# A nanobody at the helical face of a RelE/ParE toxin

The target, a type II toxin-antitoxin system RelE/ParE family toxin: MAFTLSQQAEQDLIDIFITGAKQFGIAQAKRYHLQFKNTFEFLAAHPQAAPLRTEIEPPVRIHPTGSHLVIYQQMVDSSIFIIRICHSHEDWLSKGF

The starting binder, a nanobody (VHH) of 122 residues: EVQLQASGGGFVQPGGSLRLSCAASGSLDDIPGVGWFRQAPGKEREFVSAIVSLIIERSYYADSVKGRFTISRDNSKNTVYLQMNSLRAEDTATYYCAPYQRGKPVKEYDYWGQGTQVTVSS

Structure prediction before any mutation:
Amino acid sequence: MAFTLSQQAEQDLIDIFITGAKQFGIAQAKRYHLQFKNTFEFLAAHPQAAPLRTEIEPPVRIHPTGSHLVIYQQMVDSSIFIIRICHSHEDWLSKGF
Amino acid sequence: EVQLQASGGGFVQPGGSLRLSCAASGSLDDIPGVGWFRQAPGKEREFVSAIVSLIIERSYYADSVKGRFTISRDNSKNTVYLQMNSLRAEDTATYYCAPYQRGKPVKEYDYWGQGTQVTVSS
Repeated sequence: MAFTLSQQAEQDLIDIFITGAKQFGIAQAKRYHLQFKNTFEFLAAHPQAAPLRTEIEPPVRIHPTGSHLVIYQQMVDSSIFIIRICHSHEDWLSKGF
Repeated sequence: EVQLQASGGGFVQPGGSLRLSCAASGSLDDIPGVGWFRQAPGKEREFVSAIVSLIIERSYYADSVKGRFTISRDNSKNTVYLQMNSLRAEDTATYYCAPYQRGKPVKEYDYWGQGTQVTVSS
């Protein structure tokens, strides 16, 4: 099963990489991004691993990775679409989808 | 730190093609992506194209070059290329490549290298 990233999710990953590389070094930033890749592959294999949050518009699924939350949807073709990657202490509902 | 060196510029007639190279001193995997920028005499430096290769590879283009330029990455050569087709006089500029940081204004980049000159003239 495949996954794709929104433009905003890609920018989220870029920001996370740059911040992590500055604070903890390039090696740690690369290890953290491997965790995201593994999470996306896991969610692509198990698109319904996280419950659907119908209280959110549009409805989304939310799965943690490290200190971040992966916000995604299952598409009609059973692939997943990664919408945003938000810090777990952030007001991610107000960022807009 | 990864250092990037642009090369491959030259003189070309309008409608011609040219391929620029951005060779990295370290691994391209150590940076989120590579951006191409250009500066014509008397003008501000502007964004041209970028390739982001964190998890999924994606390419971005300024509107003025979309459809004519193609950015690509060759991992075996640790190099990013900018294929420039259908060149016009207004593409004449010094071209630079740099580690790409979205949301960072072009004027706030502090490392630019020497760049490579592209001259489109009949």

The site was largely helical. Target L13, I14, F17 and I18 offered a hydrophobic surface bordered by E10, Q11 and D15, while I26, K30, H33, F36, K37 and F40 lined another helical stretch. A strand from target F3 to L5 adjoined them. Numbering runs sequentially along each chain, without an antibody scheme.

All structures and binding outcomes here were computed, with no experiment behind them. Each design made a swap in the best binder so far, the incumbent.

## Along the helices and the strand

The short version for R58G was a prediction of far worse binding. Binder R58, in CDR2, had hydrogen-bonded to the backbone of target L5 and S6 and rested against L5 and E10. Glycine offered neither the reach nor the polar tip for this, and the variant could not be placed reliably on the target.

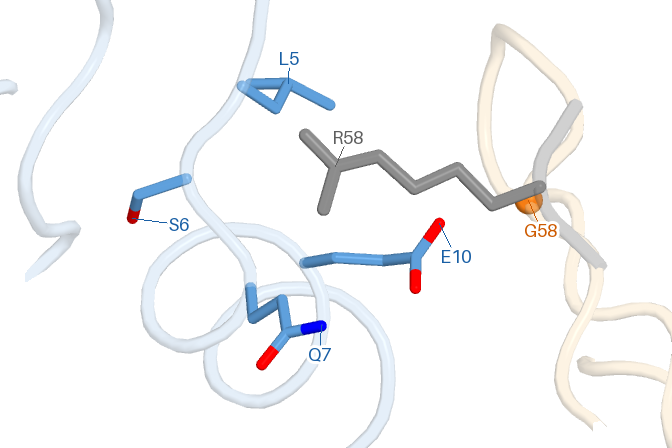
R58G laid onto the earlier design's pose, with the old side chain gray, the new residue orange and target L5, S6, Q7 and E10 blue. Dashes in these pictures mark polar contacts in a single prediction; some don't hold up in repeat predictions, and the text doesn't count them.

The P32W variant was predicted to bind much less tightly than the incumbent. The CDR1 proline had nestled against target I14, F17 and I18, whereas tryptophan gave no dependable binding arrangement. Though hydrophobic, its indole was probably too bulky, and the loop may also have missed proline's rigidity.

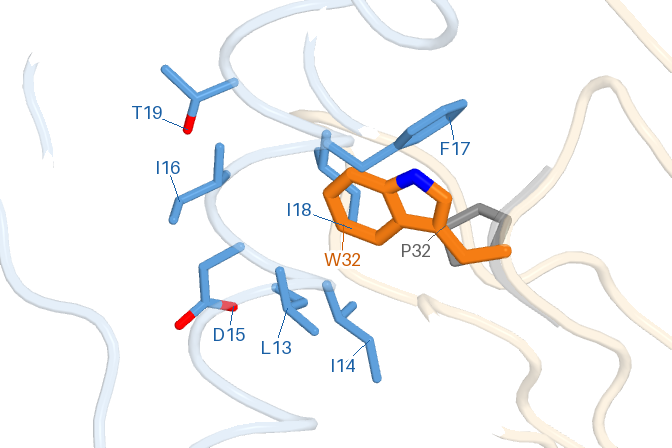
P32W laid onto the earlier design's pose, near target I14, F17 and I18.

The sequence containing I55F bound far more loosely in the prediction. This CDR2 isoleucine had sat among target F3, L13, F36, K37 and F40. The variant's placement was uncertain, which suggested that a flat ring fitted poorly where a branched chain had been, despite the aromatic neighbours.

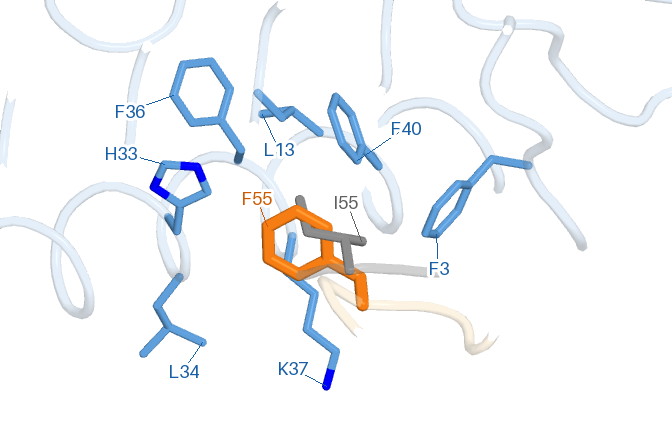
I55F among target F3, L13, F36, K37 and F40.

For D29Y, the forecast was much worse binding. Binder D29, in CDR1, had only grazed target K30, yet the variant found no convincing position. Lost negative charge near the lysine may have mattered, but so faint a contact did not explain so large a drop.

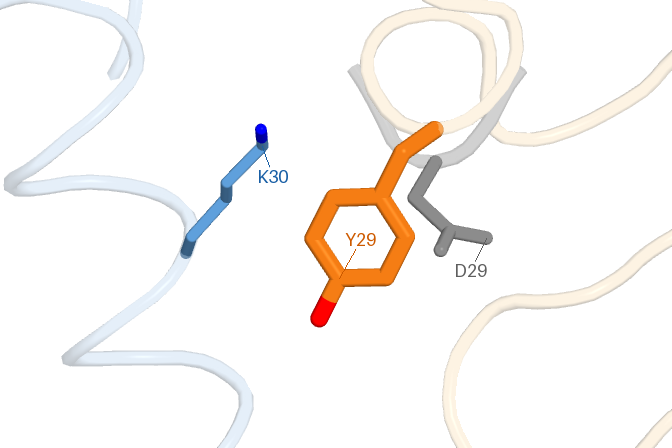
D29Y beside target K30.

The I56A variant was expected to bind less tightly than the incumbent. In CDR2, I56 had covered F3 and L5 of the target strand. Alanine was presumably too short to shield that hydrophobic patch, and no trustworthy complex emerged.

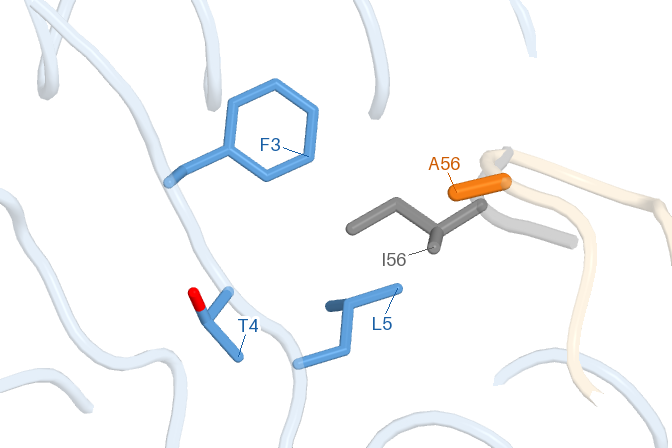
I56A beside target F3, T4 and L5.

## Within the CDR2 loop

The sequence containing S53Y was predicted to bind more tightly and became the incumbent. Neither serine nor tyrosine kept a steady hold on the target, so direct contacts did not explain the gain. The ring may have supported the loop carrying binder L54, I55 and I56.

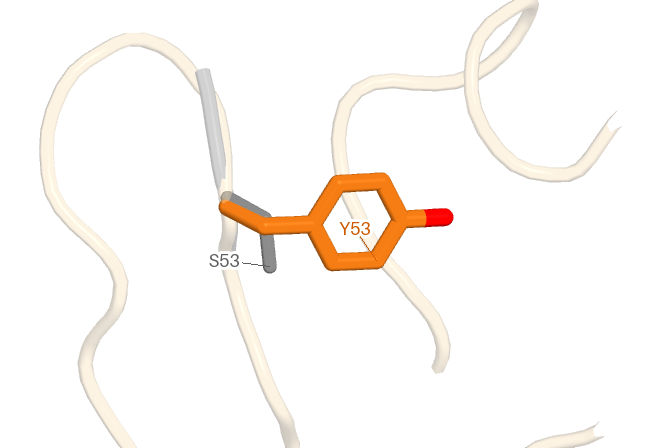
S53Y, with no target residue close enough to be drawn.

For R58V, made on the new incumbent, the computed verdict was far worse binding. Here arginine had formed a salt bridge with target E10, leaned on L5 and hydrogen-bonded to its backbone. Valine merely brushed E10, while binder V52 lost contact with target I14 and binder I56 with target L5. A new salt bridge from binder R102 to E10 apparently could not compensate.

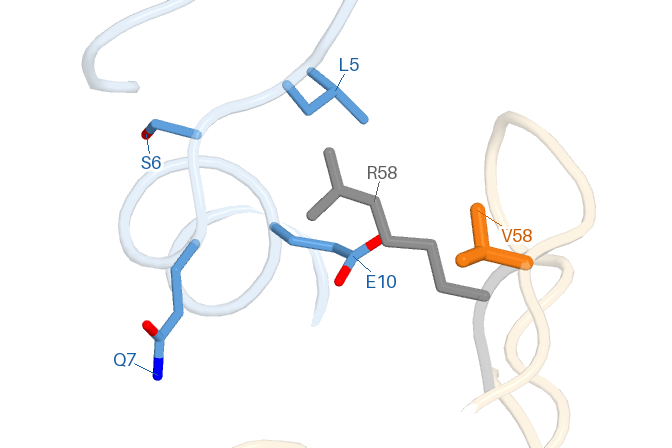
R58V near target L5, S6, Q7 and E10.

The L54H variant was modelled as binding much less tightly than the incumbent. The binder's leucine had lain among target L13, I14, F17 and H33. A polar imidazole was probably ill suited to this mostly oily recess, and the variant had no well-defined binding mode.

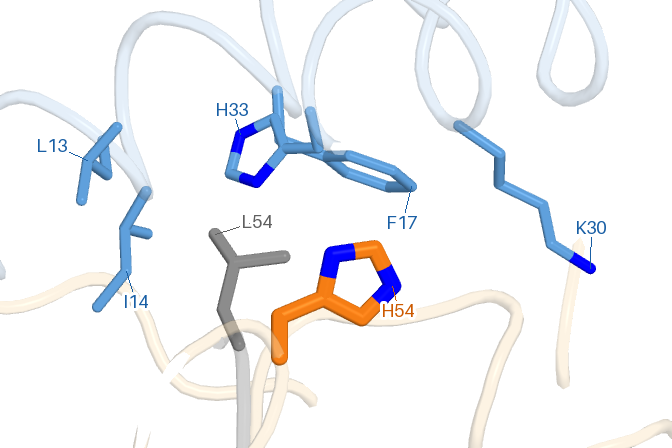
L54H among target L13, I14, F17 and H33.

The sequence containing L54F bound far more loosely in the calculation. Phenylalanine still met target F17 and H33 but gave up L13 and I14. Hydrophobicity alone therefore seemed insufficient, with leucine's branched shape better able to reach both sides of the recess.

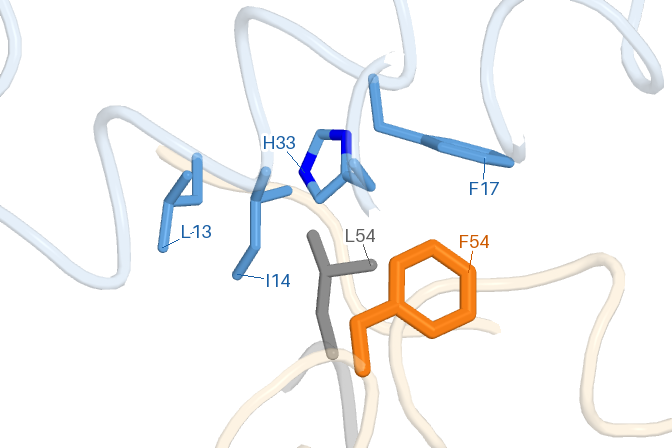
L54F among target L13, I14, F17 and H33.

## CDR3 and the acidic residues of the helix

In short, Y100P gave better predicted binding, and the design carrying it with S53Y became the incumbent. The CDR3 tyrosine had made no lasting target contact, and proline only skimmed target I14 and I18. Nearby, however, binder R102 settled against target D15 and I18, and the backbone of binder G103 gained a hydrogen bond to D15. Proline may have bent the loop into a more useful shape. This apparently outweighed the lost contacts of binder R58, Q101 and R102 with target L5, I18 and Q7, respectively.

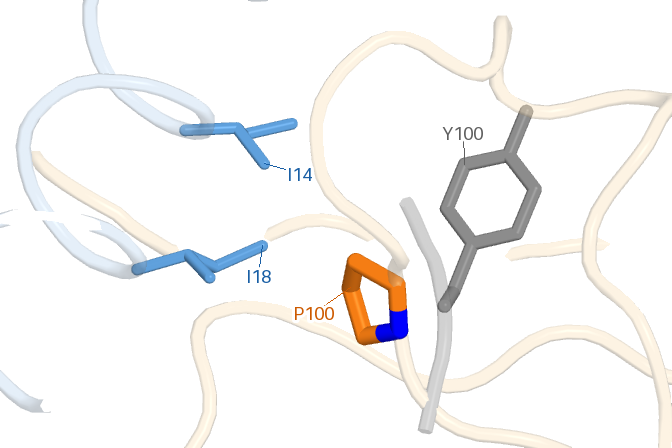
Y100P near target I14 and I18.

The Q101N variant was predicted to bind far less tightly than the incumbent. Glutamine had lightly touched target Q11, D15 and I18, while asparagine, a methylene shorter, made no persistent contact. Binder R102 also came away from D15 and I18, and binder G103 lost its hydrogen bond to D15. Glutamine's value probably lay in positioning these neighbours.

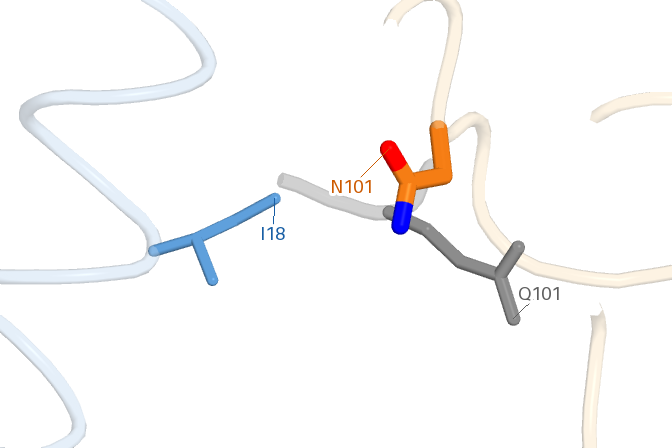
Q101N near target I18.

The sequence containing R58L was expected to bind much more loosely. Leucine at this CDR2 position scarcely reached target E10 and could reproduce neither the salt bridge to it nor the hydrogen bond to target L5. Binder I56 also slipped off L5. A nonpolar chain seemed no substitute for arginine's charged tip.

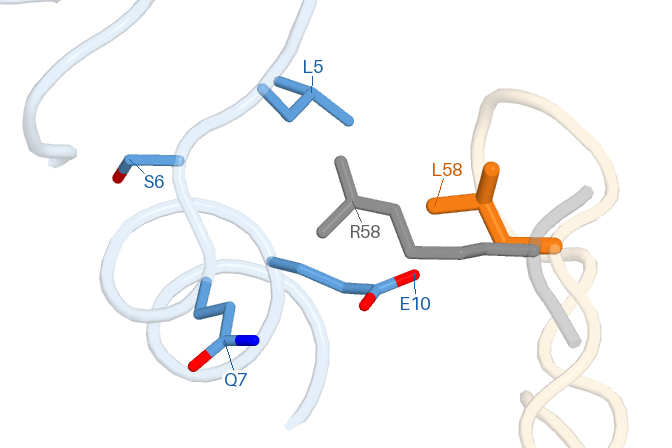
R58L near target L5, S6, Q7 and E10.

For G103A, the prediction was worse binding. This CDR3 position lost its backbone hydrogen bond to target D15, and binder K104 lost its own to target Q11. Binder P100 gained packing against target I14, but binder I56 parted from target L5. Glycine may have allowed a backbone turn that even a methyl group disturbed.

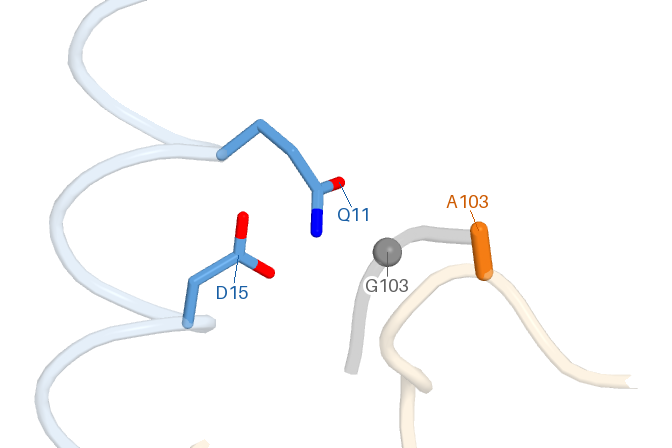
G103A near target Q11 and D15.

## Polar edges and the hydrophobic centre

The D30N variant was computed to bind about as tightly as the incumbent, which stayed in place. Like aspartate, asparagine at this CDR1 position rested on target I26, and it replaced the salt bridge to target K30 with a hydrogen bond. A polar partner for the lysine appeared sufficient.

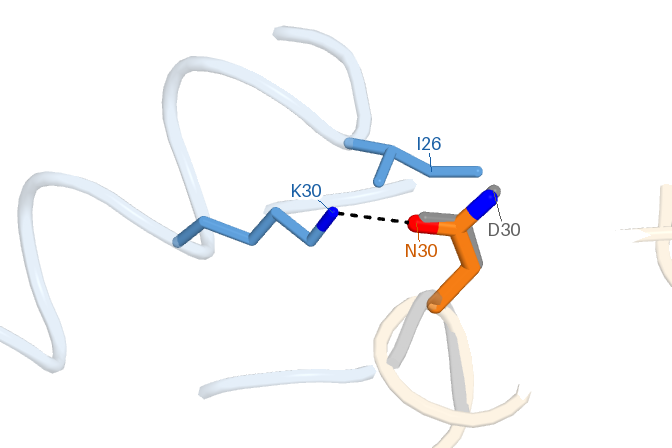
D30N beside target I26 and K30.

The sequence containing R58F bound far more loosely in the model. Phenylalanine made only glancing contact with target E10, without the salt bridge or the hydrogen bond to target L5. Since glycine, valine and leucine had also fared badly, the position seemed to need arginine's reach, charge and hydrogen bonding more than bulk.

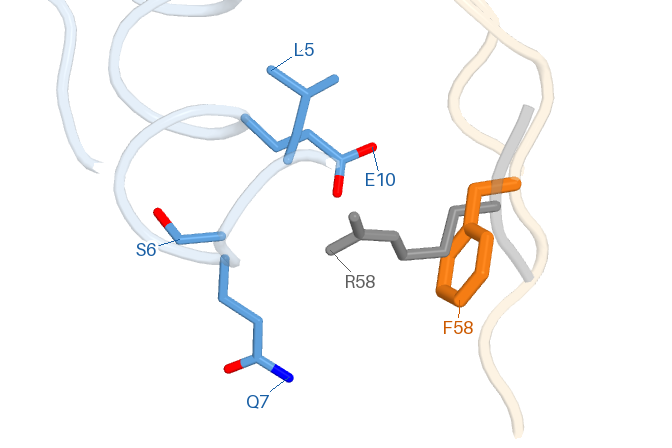
R58F near target L5, S6, Q7 and E10.

The outlook for L54E was much worse predicted binding. Leucine's fit among target L13, I14, F17 and H33 gave way to an unresolved placement. Burying a carboxylate there would likely strip away its water with little in return.

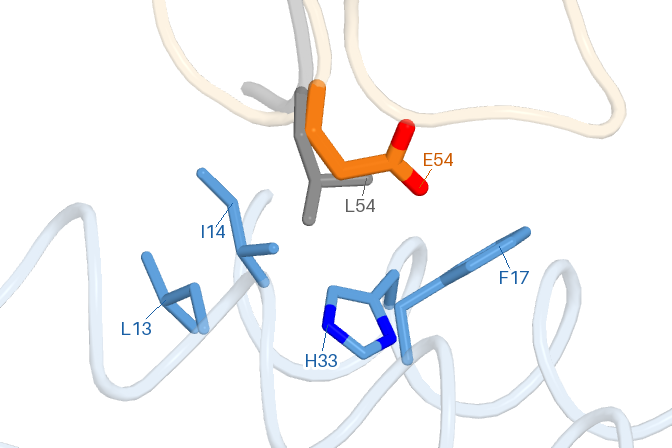
L54E laid onto the earlier design's pose, among target L13, I14, F17 and H33.

The R102P variant was predicted to bind about as tightly as the incumbent and was not carried forward. The CDR3 arginine had lain against target D15 and I18 and hydrogen-bonded to T19, whereas proline kept only I18. Fresh packing of binder P32 against target I18, and binder R58 against target L5, may have balanced the losses.

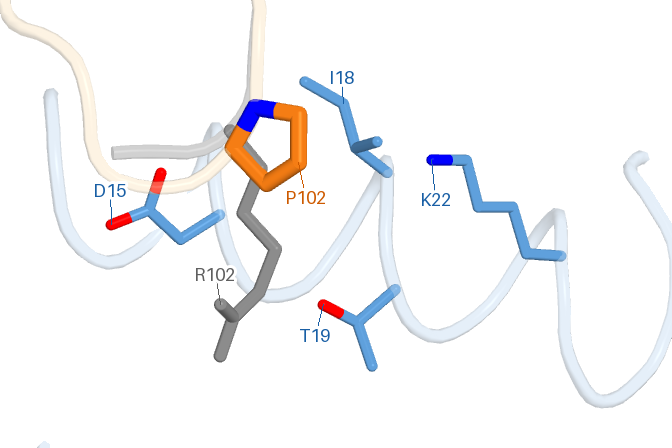
R102P near target D15, I18, T19 and K22.

## The whole interface

The best design overall carried S53Y/Y100P: EVQLQASGGGFVQPGGSLRLSCAASGSLDDIPGVGWFRQAPGKEREFVSAIVYLIIERSYYADSVKGRFTISRDNSKNTVYLQMNSLRAEDTATYYCAPPQRGKPVKEYDYWGQGTQVTVSS

Its predicted binding was far better than the starting binder's, with moderate confidence in the modelled interface.

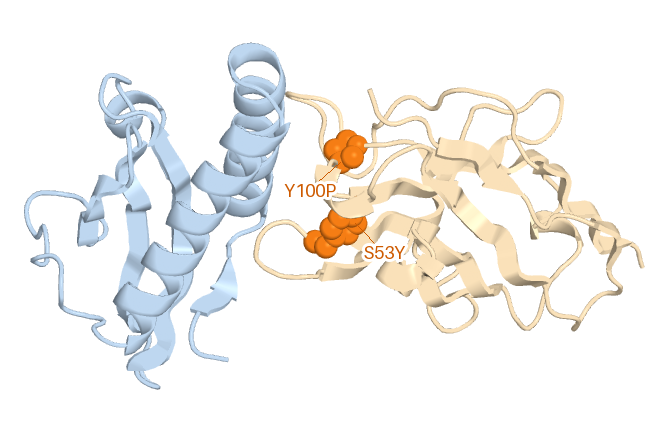
The whole final complex, with the target pale blue, the binder pale orange and the S53Y/Y100P side chains as orange spheres.

The predictions favored a binder whose compact hydrophobic side chains matched the target's surface: P32 and L54 on the helical face, I55 among the aromatics and I56 on the strand. Binder R58 supplied a long, positive link to target E10 and the strand backbone. Binder V52 and Y60 also met E10, though neither was varied. In CDR3, the preferred run was P100 and Q101 with glycine at 103, which let the loop backbone hydrogen-bond to target Q11 and D15. Tyrosine at binder position 53 helped without steady contact.

Binder position 30 tolerated asparagine, and 102 tolerated proline. The predictions argued against aromatic swaps at 29, 32, 54 and 55, polar groups at 54, nonpolar replacements at 58, shorter side chains at 56 and 101, and added bulk at 103.